# Editing an Antibody Against an FeS Cluster Biogenesis Domain-Containing Protein

Target sequence: MLEKLIGAQILTVSDDSIEVKLGDEIHTLEIISDGGGCCGYADFTTNLLYSENDFRNPIITNVVMDDGDDSRCDTSVVTFYGEAKSLVTIESEAGSASGYSYGAFVTLRCKALGIDEDLASW

Starting antibody Fv: VH: QVQLVQSGAEVKKPGSSVKVSCKASGYTFEVYKISWVRQAPGQGLEYLGYIIPVNDETNYNDKFKGRVTITADKSTSTAYMELSSLRSEDTAVYYCARGPMRLRGTLFPVWGQGTMVTVSS VL: DVVMTQSPLSLPVTLGQPASISCRSSQSLVDSKGNNWLYWFQQRPGQSPRRLIYKASILDSGVPDRFSGSGSGTDFTLKISRVEAEDVGVYYCMQGIQLPYTFGQGTKLEIK

In silico complex, binder last:
């Protein structure tokens, strides 16, 4: 699913969205989170790893997702790579204080590209 | 498996320097912090600082300002901590630990085995 | 720096009995979202520290249910409902709300 972003050009990066150009089309990737039922939590952080003044509109060459190793919450790091440099990371976490699943999630979504990727879920 | 494997024990004289290595495996090295924590014999834990390898961002505890240097080699997935102008009170076990880039998060889920550094004349 | 104060520093406990360790911070560990950035670590003799608890109350992978964490703001507690022989070691609280991260002095748990 995330492989569809290879070859896309990053236009903008905000806290909860990434705008890309793929071919002649502009798409918005949205990062959506929900704590689930009464008692879950979901958090994410988007890290921009390049200066837009120095490295205008870089092209994504690969996307890698690392899963965390914590048993009482779900974590991941998604890394968008460019030619010689990491471009963006998304750090995600979903869980609960009790350890019960309440349906908490962080999702990377772009309907036009058929992207609906669970980054963390609990 | 995420693992951090540190270099072996060292015996040093006062005034010299030590460089401890921490080799990481089982994850994307460059996008996680490597932090360093020390423990003098019979004492508690003391935070030294971190590096984020992707951009070489570092932060040091002001207590060690000017004596600690933390570096990373992305090609070998190895972080290093160098402590200069060694004193007898720097005798300790030095640990590396992995954490997220963000300030607040799942801190220190994985620790190295520790490296004993003994400073004696 | 945030000062972390543990009590007791030495905790002899009869096997099978409960244990309780207190941790206090010199300032609030609560962020604007209500999270308490307080961690508990266990260090068994001769080993590296092991994280037990994240965000004051969330148990890590492989941590037995006899461990629990509670508290908010500046006052936190680690409890062991029934102490086992494998629980021998030193327990540290740590604040993770601001740099430099700081640890309590440690509580040495021993079997009487």
């Amino acid at each position: 699913m995330l492989e569809k972003l290879i070859g896309a050009q990053i236009l903008t990066v905000s806290d909860d969205s990434i705008e890309v150009k793929l071919g002649d089309e502009i798409h918005t990737l949205e990062i959506i989170s929900d704590g689930g039922g009464c008692c879950g939590y979901a958090d994410f952080t988007t890290n921009l790893l390049y200066s837009e003044n120095d490295f205008r509109n870089p092209i994504i060459t690969n996307v890698v997702m690392d899963d965390g190793d914590d048993s009482r919450c779900d974590t991941s790091v998604v890394t968008f790579y460019g030619e010689a440099k990491s471009l963006v990371t998304i750090e995600s976490e979903a869980g609960s204080a009790s350890g019960y699943s309440y349906g908490a999630f962080v999702t990377l979504r772009c309907k036009a590209l058929g992207i609906d990727e669970d980054l963390a879920s609990w | 498996q995420v693992q951090l494997v540190q270099s072996g024990a060292e015996v040093k004289k006062p005034g010299s320097s030590v460089k401890v290595s921490c080799k990481a495996s089982g994850y994307t090295f460059e996008v996680y912090k490597i932090s360093w924590v020390r423990q003098a014999p019979g004492q508690g834990l003391e935070y030294l600082g971190y590096i984020i390898p992707v951009n070489d961002e570092t932060n040091y505890n002001d207590k060690f300002k000017g004596r600690v240097t933390i570096t990373a080699d992305k090609s070998t997935s190895t972080a290093y901590m160098e402590l200069s102008s060694l004193r007898s009170e720097d005798t300790a076990v030095y640990y590396c630990a992995r954490g997220p880039m963000r300030l607040r998060g799942t801190l220190f889920p994985v620790w190295g085995q520790g490296t004993m550094v003994t400073v004696s004349s | 720096d945030v000062v972390m104060t543990q009590s007791p520093l030495s905790l002899p406990v009869t096997l099978g009995q409960p244990a309780s360790i207190s941790c206090r911070s010199s300032q609030s560990l609560v962020d604007s979202k209500g999270n308490n950035w307080l961690y508990w670590f266990q260090q068994r003799p001769g080993q590296s520290p092991r994280r037990l608890i994240y965000k004051a109350s969330i148990l890590d992978s492989g941590v037995p249910d006899r461990f629990s964490g509670s508290g908010s703001g500046t006052d936190f507690t680690l409890k062991i409902s029934r102490v086992e022989a494998e629980d021998v070691g030193v327990y540290y609280c740590m604040q993770g709300i601001q740099l430099p991260y700081t640890f309590g002095q440690g509580t040495k748990l021993e079997i009487k």

The target is an FeS cluster biogenesis domain-containing protein, and the site is a surface of strands and adjoining loops. It mixes acidic residues, including Asp43, Asp66, Glu91 and Glu93, with the hydrophobic surfaces of Tyr41, Leu49 and Val77. Nothing here is measured: the structures and all effects on binding are a model's predictions.

Antibody residues carry H: for the heavy chain or L: for the light chain and are numbered sequentially along each; target residues have no prefix. Each step edits the parent sequence, meaning the best design so far.

## Step 1: H:Pro100 to Arg and L:Val30 to Leu

Q: H:Pro100, in CDR-H3, grazes Glu91, while L:Val30, in CDR-L1, has no lasting target contact. What happens with arginine and leucine in their places?

A: The pair is predicted to impair binding severely, and no reliable complex emerges. Arginine might seem a natural partner for Glu91, but it may be too long for this space. The leucine's share cannot be separated out.

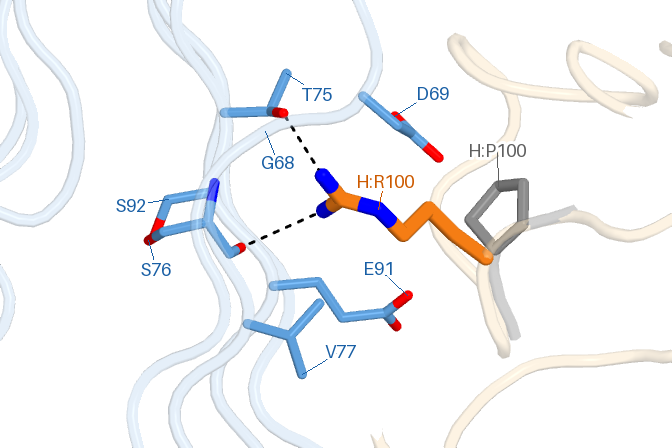
H:Pro100 to Arg, with the old side chain in gray, the new one in orange, and target residues including Val77 and Glu91 in blue. The close-ups each come from a single predicted structure, whose polar contacts are dashed; the discussion ignores those that don't recur across predictions.

## Step 2: H:Tyr32 to Asn and H:Pro100 to Glu

Q: H:Tyr32, in CDR-H1, rests against Val77. What if it becomes asparagine while the proline beside Glu91 becomes glutamate?

A: This design is predicted to bind far worse, and its placement on the target is uncertain. Losing the ring on Val77 could be responsible, as could putting one carboxylate next to another.

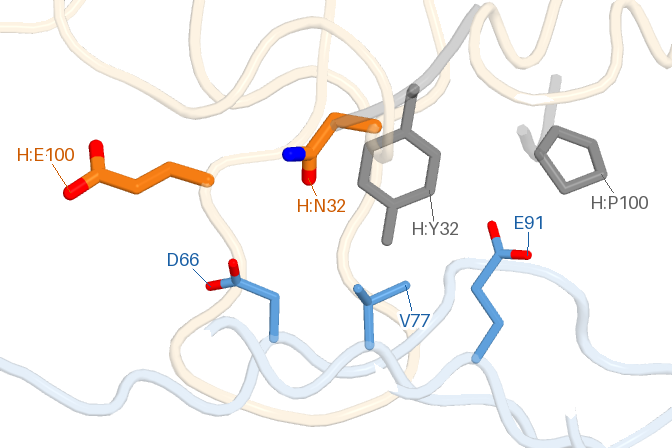
H:Tyr32 to Asn and H:Pro100 to Glu, with target Asp66, Val77 and Glu91.

## Step 3: H:Glu30 to Thr and L:Lys33 to Arg

Q: H:Glu30, in CDR-H1, hydrogen-bonds to Ser86, and L:Lys33, in CDR-L1, forms a salt bridge with Asp43. How do threonine and arginine compare?

A: Together they are predicted to be very harmful. Threonine may be too short to reach Ser86, and arginine presents its charge in a different shape, but without a dependable bound structure the cause stays open.

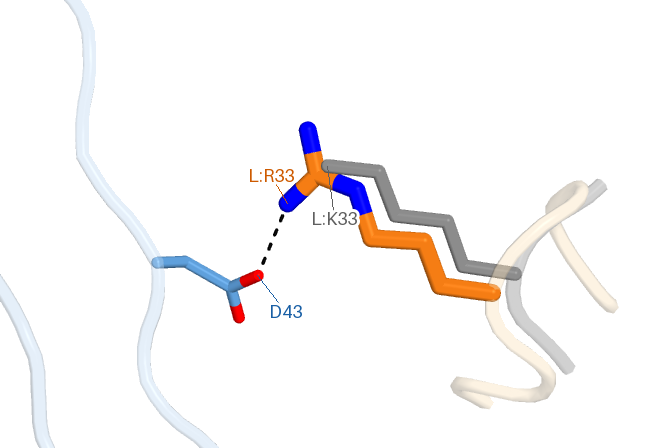
L:Lys33 to Arg, with target Asp43.

## Step 4: H:Pro100 to Asn

Q: The parent sequence is still the starting design, with H:Pro100 brushing Glu91. What does asparagine do here?

A: It is predicted to improve binding greatly, and the edit enters the parent sequence. H:Asn100 lies against Glu91 and hydrogen-bonds to it. The antibody also shifts, bringing H:Met101 onto Leu49 and H:Leu103 onto Asp43 and Phe44. The salt bridges from H:Arg98 to Asp69 and L:Lys33 to Asp43 disappear, as does the hydrogen bond from L:Tyr54 to Glu93.

A compact, neutral amide probably suits the space beside Glu91, and removing proline's backbone constraint may let the loop settle closer.

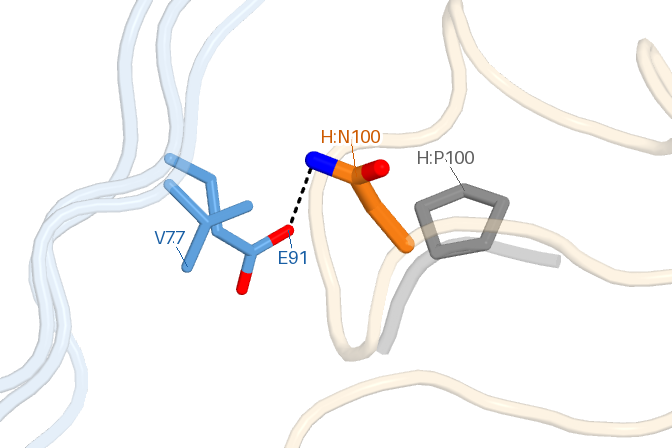
H:Pro100 to Asn, with target Val77 and Glu91.

## Step 5: H:Thr28 to Arg and H:Arg98 to Lys

Q: H:Thr28, in CDR-H1, holds Asp66 through backbone and side-chain hydrogen bonds. H:Arg98, in CDR-H3, now has no stable contact. What follows from arginine at the former and lysine at the latter?

A: The edits are predicted to impair binding. H:Arg28 forms a salt bridge with Asp66 and hydrogen-bonds to Thr79 and Tyr81, but the backbone bond to Asp66 is gone. H:Glu30 trades Ser86 for Tyr81, and H:Leu103 leaves Glu93. The new contacts may come at the expense of a closer fit.

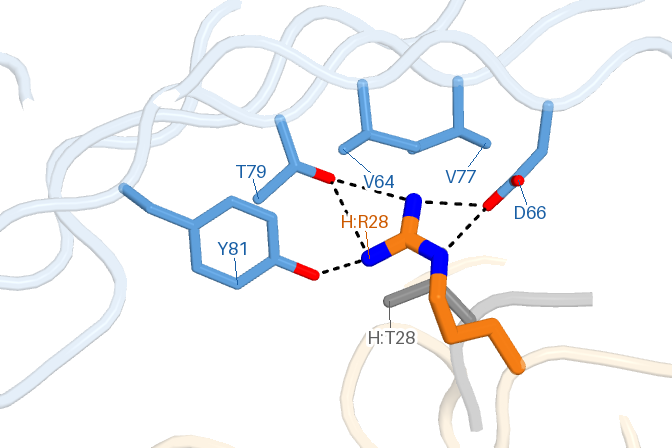
H:Thr28 to Arg, with target Asp66, Thr79 and Tyr81.

## Step 6: H:Val31 to Met and L:Lys55 to Thr

Q: H:Val31, in CDR-H1, touches Thr89, and L:Lys55, in CDR-L2, lies against Tyr41. What comes of a longer methionine and a shorter threonine?

A: The combination is predicted to be harmless, with no clear gain, so the parent sequence stays. Methionine contacts Leu49 and Thr79 instead of Thr89, and threonine still meets Tyr41. New light-chain contacts with Ala97 and Arg72 may balance the lost bond from H:Glu30 to Ser86.

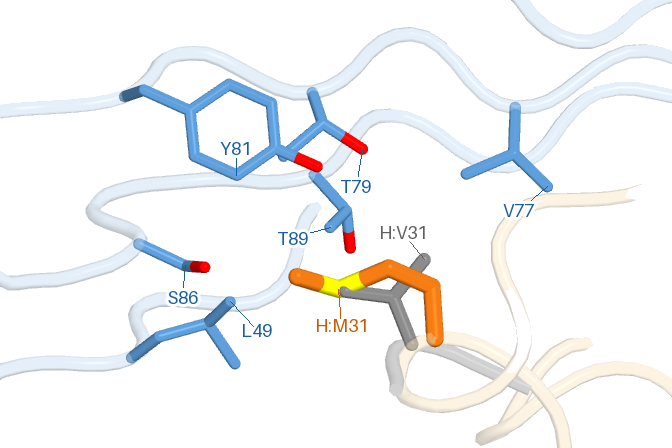
H:Val31 to Met, with target Leu49, Thr79 and Thr89.

## Step 7: H:Leu103 to Arg

Q: H:Leu103, in CDR-H3, sits among Asp43, Phe44, Glu91, Ser92 and Glu93, with a backbone hydrogen bond to Glu91. How does arginine fare there?

A: It is predicted to be very harmful, leaving no trustworthy bound arrangement. Despite the surrounding acids, this spot probably depends on leucine's compact, nonpolar shape. Opposite charge alone does not make a side chain fit.

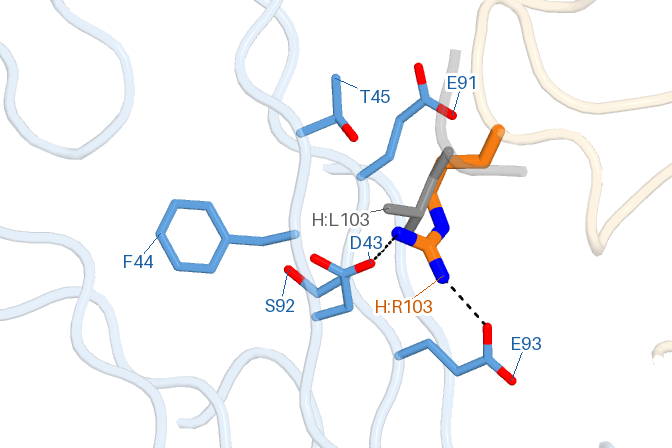
H:Leu103 to Arg, with target Asp43, Phe44, Glu91 and Glu93.

## Step 8: L:Leu59 to Ala

Q: L:Leu59, in CDR-L2, shares a backbone-to-backbone hydrogen bond with Ser96. What does trimming it to alanine do?

A: The design is predicted to bind worse. Alanine touches Arg72, and the Ser96 bond is lost. The leucine side chain may help position the backbone that makes this bond.

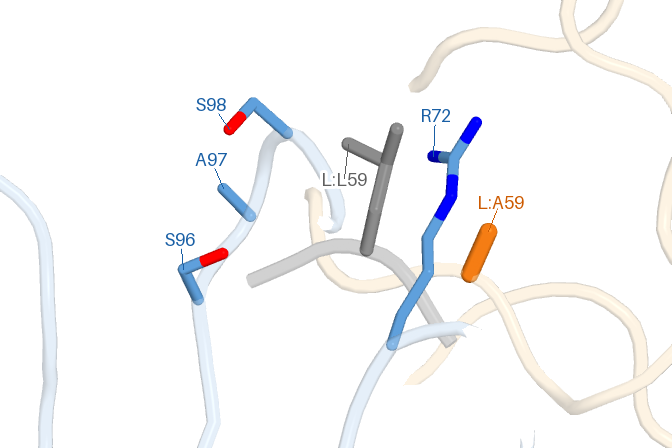
L:Leu59 to Ala, with target Arg72 and Ser96.

## Step 9: H:Asn100 to Tyr and L:Asp60 to Ser

Q: H:Asn100 hydrogen-bonds to Glu91, while L:Asp60, in CDR-L2, only skims Arg72. What do tyrosine and serine bring?

A: They are predicted to impair binding. Tyrosine bonds to Thr75 and leans on Val77 and Glu91, without asparagine's hydrogen bond to Glu91. Serine makes a backbone bond to Arg72, L:Tyr54 regains Glu93, and L:Lys55 pairs with Asp43. However, H:Leu103 loses Glu93, suggesting that the bulky ring may unsettle CDR-H3.

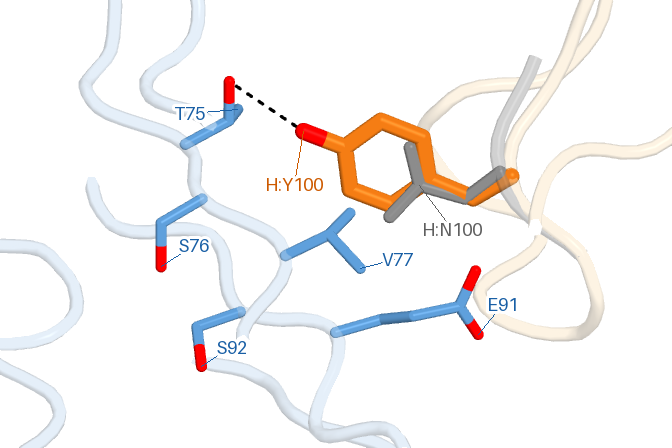
H:Asn100 to Tyr, with target Thr75, Val77 and Glu91.

## Step 10: H:Gly105 to Asp and L:Tyr54 to Ala

Q: H:Gly105, in CDR-H3, just reaches Glu93, and the framework residue L:Tyr54 presses against Tyr41. What if they become aspartate and alanine?

A: This pair is predicted to be harmful. Aspartate puts negative charge against Glu93, and alanine loses touch with the target. Either could outweigh a regained salt bridge from L:Asp65 to Arg72.

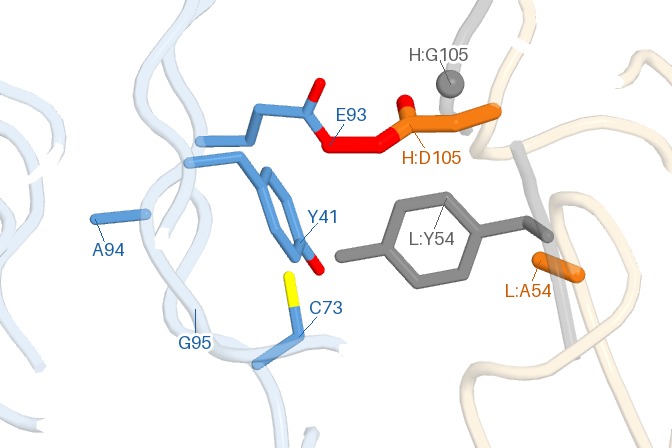
H:Gly105 to Asp and L:Tyr54 to Ala, with target Tyr41 and Glu93.

## Step 11: H:Val54 to Lys

Q: H:Val54, in CDR-H2, nestles against Leu49. What is the effect of lysine?

A: The edit is predicted to impair binding sharply, and the antibody has no well-defined position. A likely reason is that a charged group is costly to bury against hydrophobic Leu49.

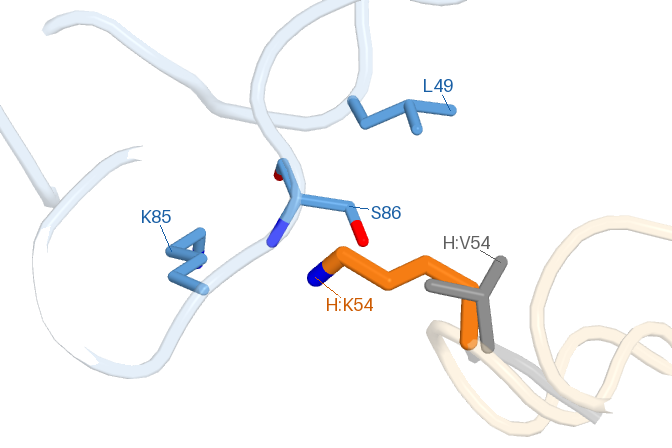
H:Val54 to Lys, with target Leu49, Lys85 and Ser86.

## Step 12: H:Gly105 to His and L:Tyr54 to His

Q: Consider again H:Gly105, at the edge of Glu93, and L:Tyr54, against Tyr41. What if both become histidine?

A: The result is predicted to bind worse than the parent sequence. H:His105 contacts Glu93 and hydrogen-bonds to it, but L:His54 scarcely reaches Tyr41. As in step 10, reduced packing on Tyr41 could explain this, though so could replacing a flexible glycine.

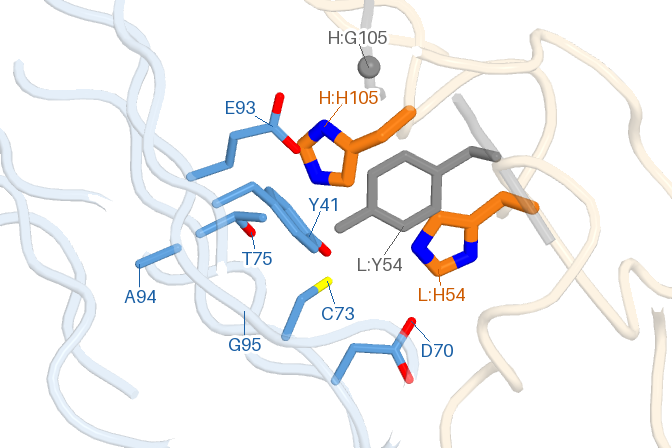
H:Gly105 to His and L:Tyr54 to His, with target Tyr41 and Glu93.

## Step 13: H:Asn100 to Tyr and L:Leu59 to Arg

Q: H:Asn100 bonds to Glu91, and the backbone of L:Leu59 to Ser96. How do tyrosine and arginine serve in these places?

A: Together they are predicted to be harmful. Tyrosine spreads across Thr75, Ser76, Val77 and Glu91 and bonds to Thr75, while arginine only brushes Arg72. Both original hydrogen bonds vanish, and the broader packing apparently does not compensate.

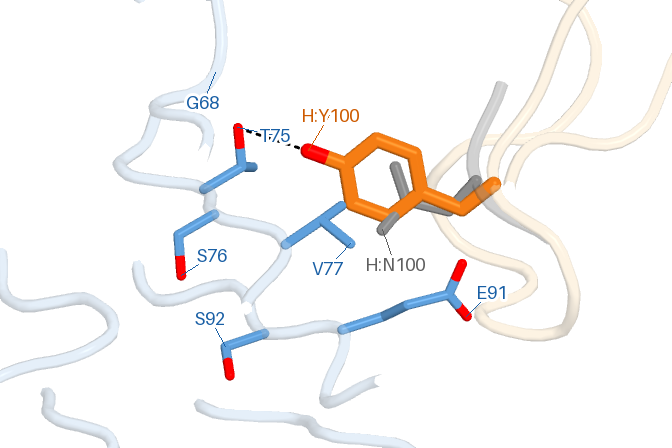
H:Asn100 to Tyr, with target Thr75, Ser76, Val77 and Glu91.

## Step 14: H:Tyr27 to Phe and H:Asn55 to Tyr

Q: H:Tyr27, in CDR-H1, lightly touches Asp66, and H:Asn55, in CDR-H2, has no persistent contact. What happens with phenylalanine and tyrosine, respectively?

A: The edits are predicted to be helpful, and both are kept. H:Phe27 settles against Asp66, H:Tyr55 reaches Leu49, and H:Tyr32 gains a hydrogen bond to Asp66. Meanwhile H:Met101 leaves Leu49, and H:Asn100 stays against Glu91 but loses its hydrogen bond. Added aromatic packing plausibly explains the gain, though neither edit can be credited alone.

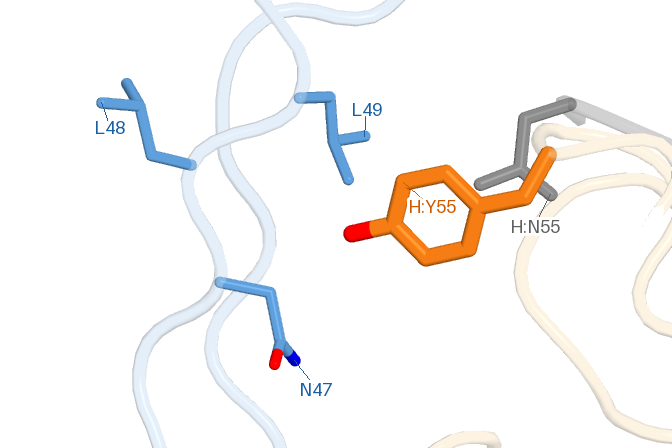
H:Asn55 to Tyr, with target Asn47, Leu48 and Leu49.

## The final design

The best design carries H:Tyr27 to Phe, H:Asn55 to Tyr and H:Pro100 to Asn. It is predicted to bind far better than the start, with a confidently modelled interface.

Final sequence: VH: QVQLVQSGAEVKKPGSSVKVSCKASGFTFEVYKISWVRQAPGQGLEYLGYIIPVYDETNYNDKFKGRVTITADKSTSTAYMELSSLRSEDTAVYYCARGNMRLRGTLFPVWGQGTMVTVSS VL: DVVMTQSPLSLPVTLGQPASISCRSSQSLVDSKGNNWLYWFQQRPGQSPRRLIYKASILDSGVPDRFSGSGSGTDFTLKISRVEAEDVGVYYCMQGIQLPYTFGQGTKLEIK

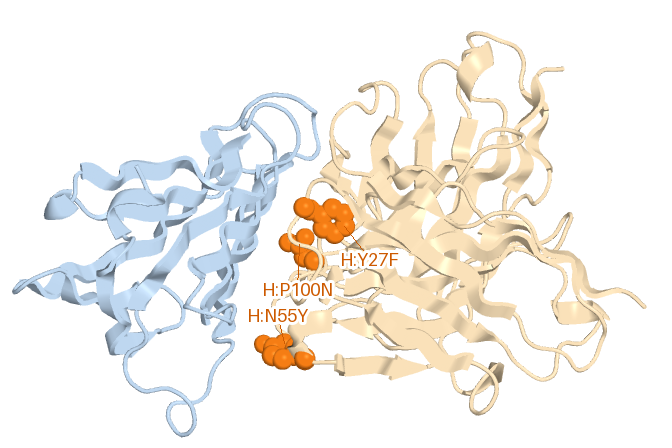
The final complex, with the target in pale blue, the antibody in pale orange, and side chains changed from the start as orange spheres.

## What this target wants

The predictions favor a close fit of CDR-H3 around Glu91, with small, neutral asparagine at H:100 and nonpolar leucine at H:103. Leu49 suits hydrophobic or aromatic partners, here H:Val54 and H:Tyr55. Around Asp66, the favored arrangement places hydrogen-bonding H:Thr28 alongside the rings of H:Phe27 and H:Tyr32. On the light chain, it keeps L:Tyr54 and L:Ile58 against Tyr41, and leucine at L:59 for the backbone bond to Ser96.

The predictions argue against positive charge at H:103 or H:54 and against trimming L:Leu59. Less certainly, because the edits come in pairs, they disfavor charged or bulky residues at H:100 and an acid beside Glu93. Acidic as this site is, it appears to reward fit more than added positive charge.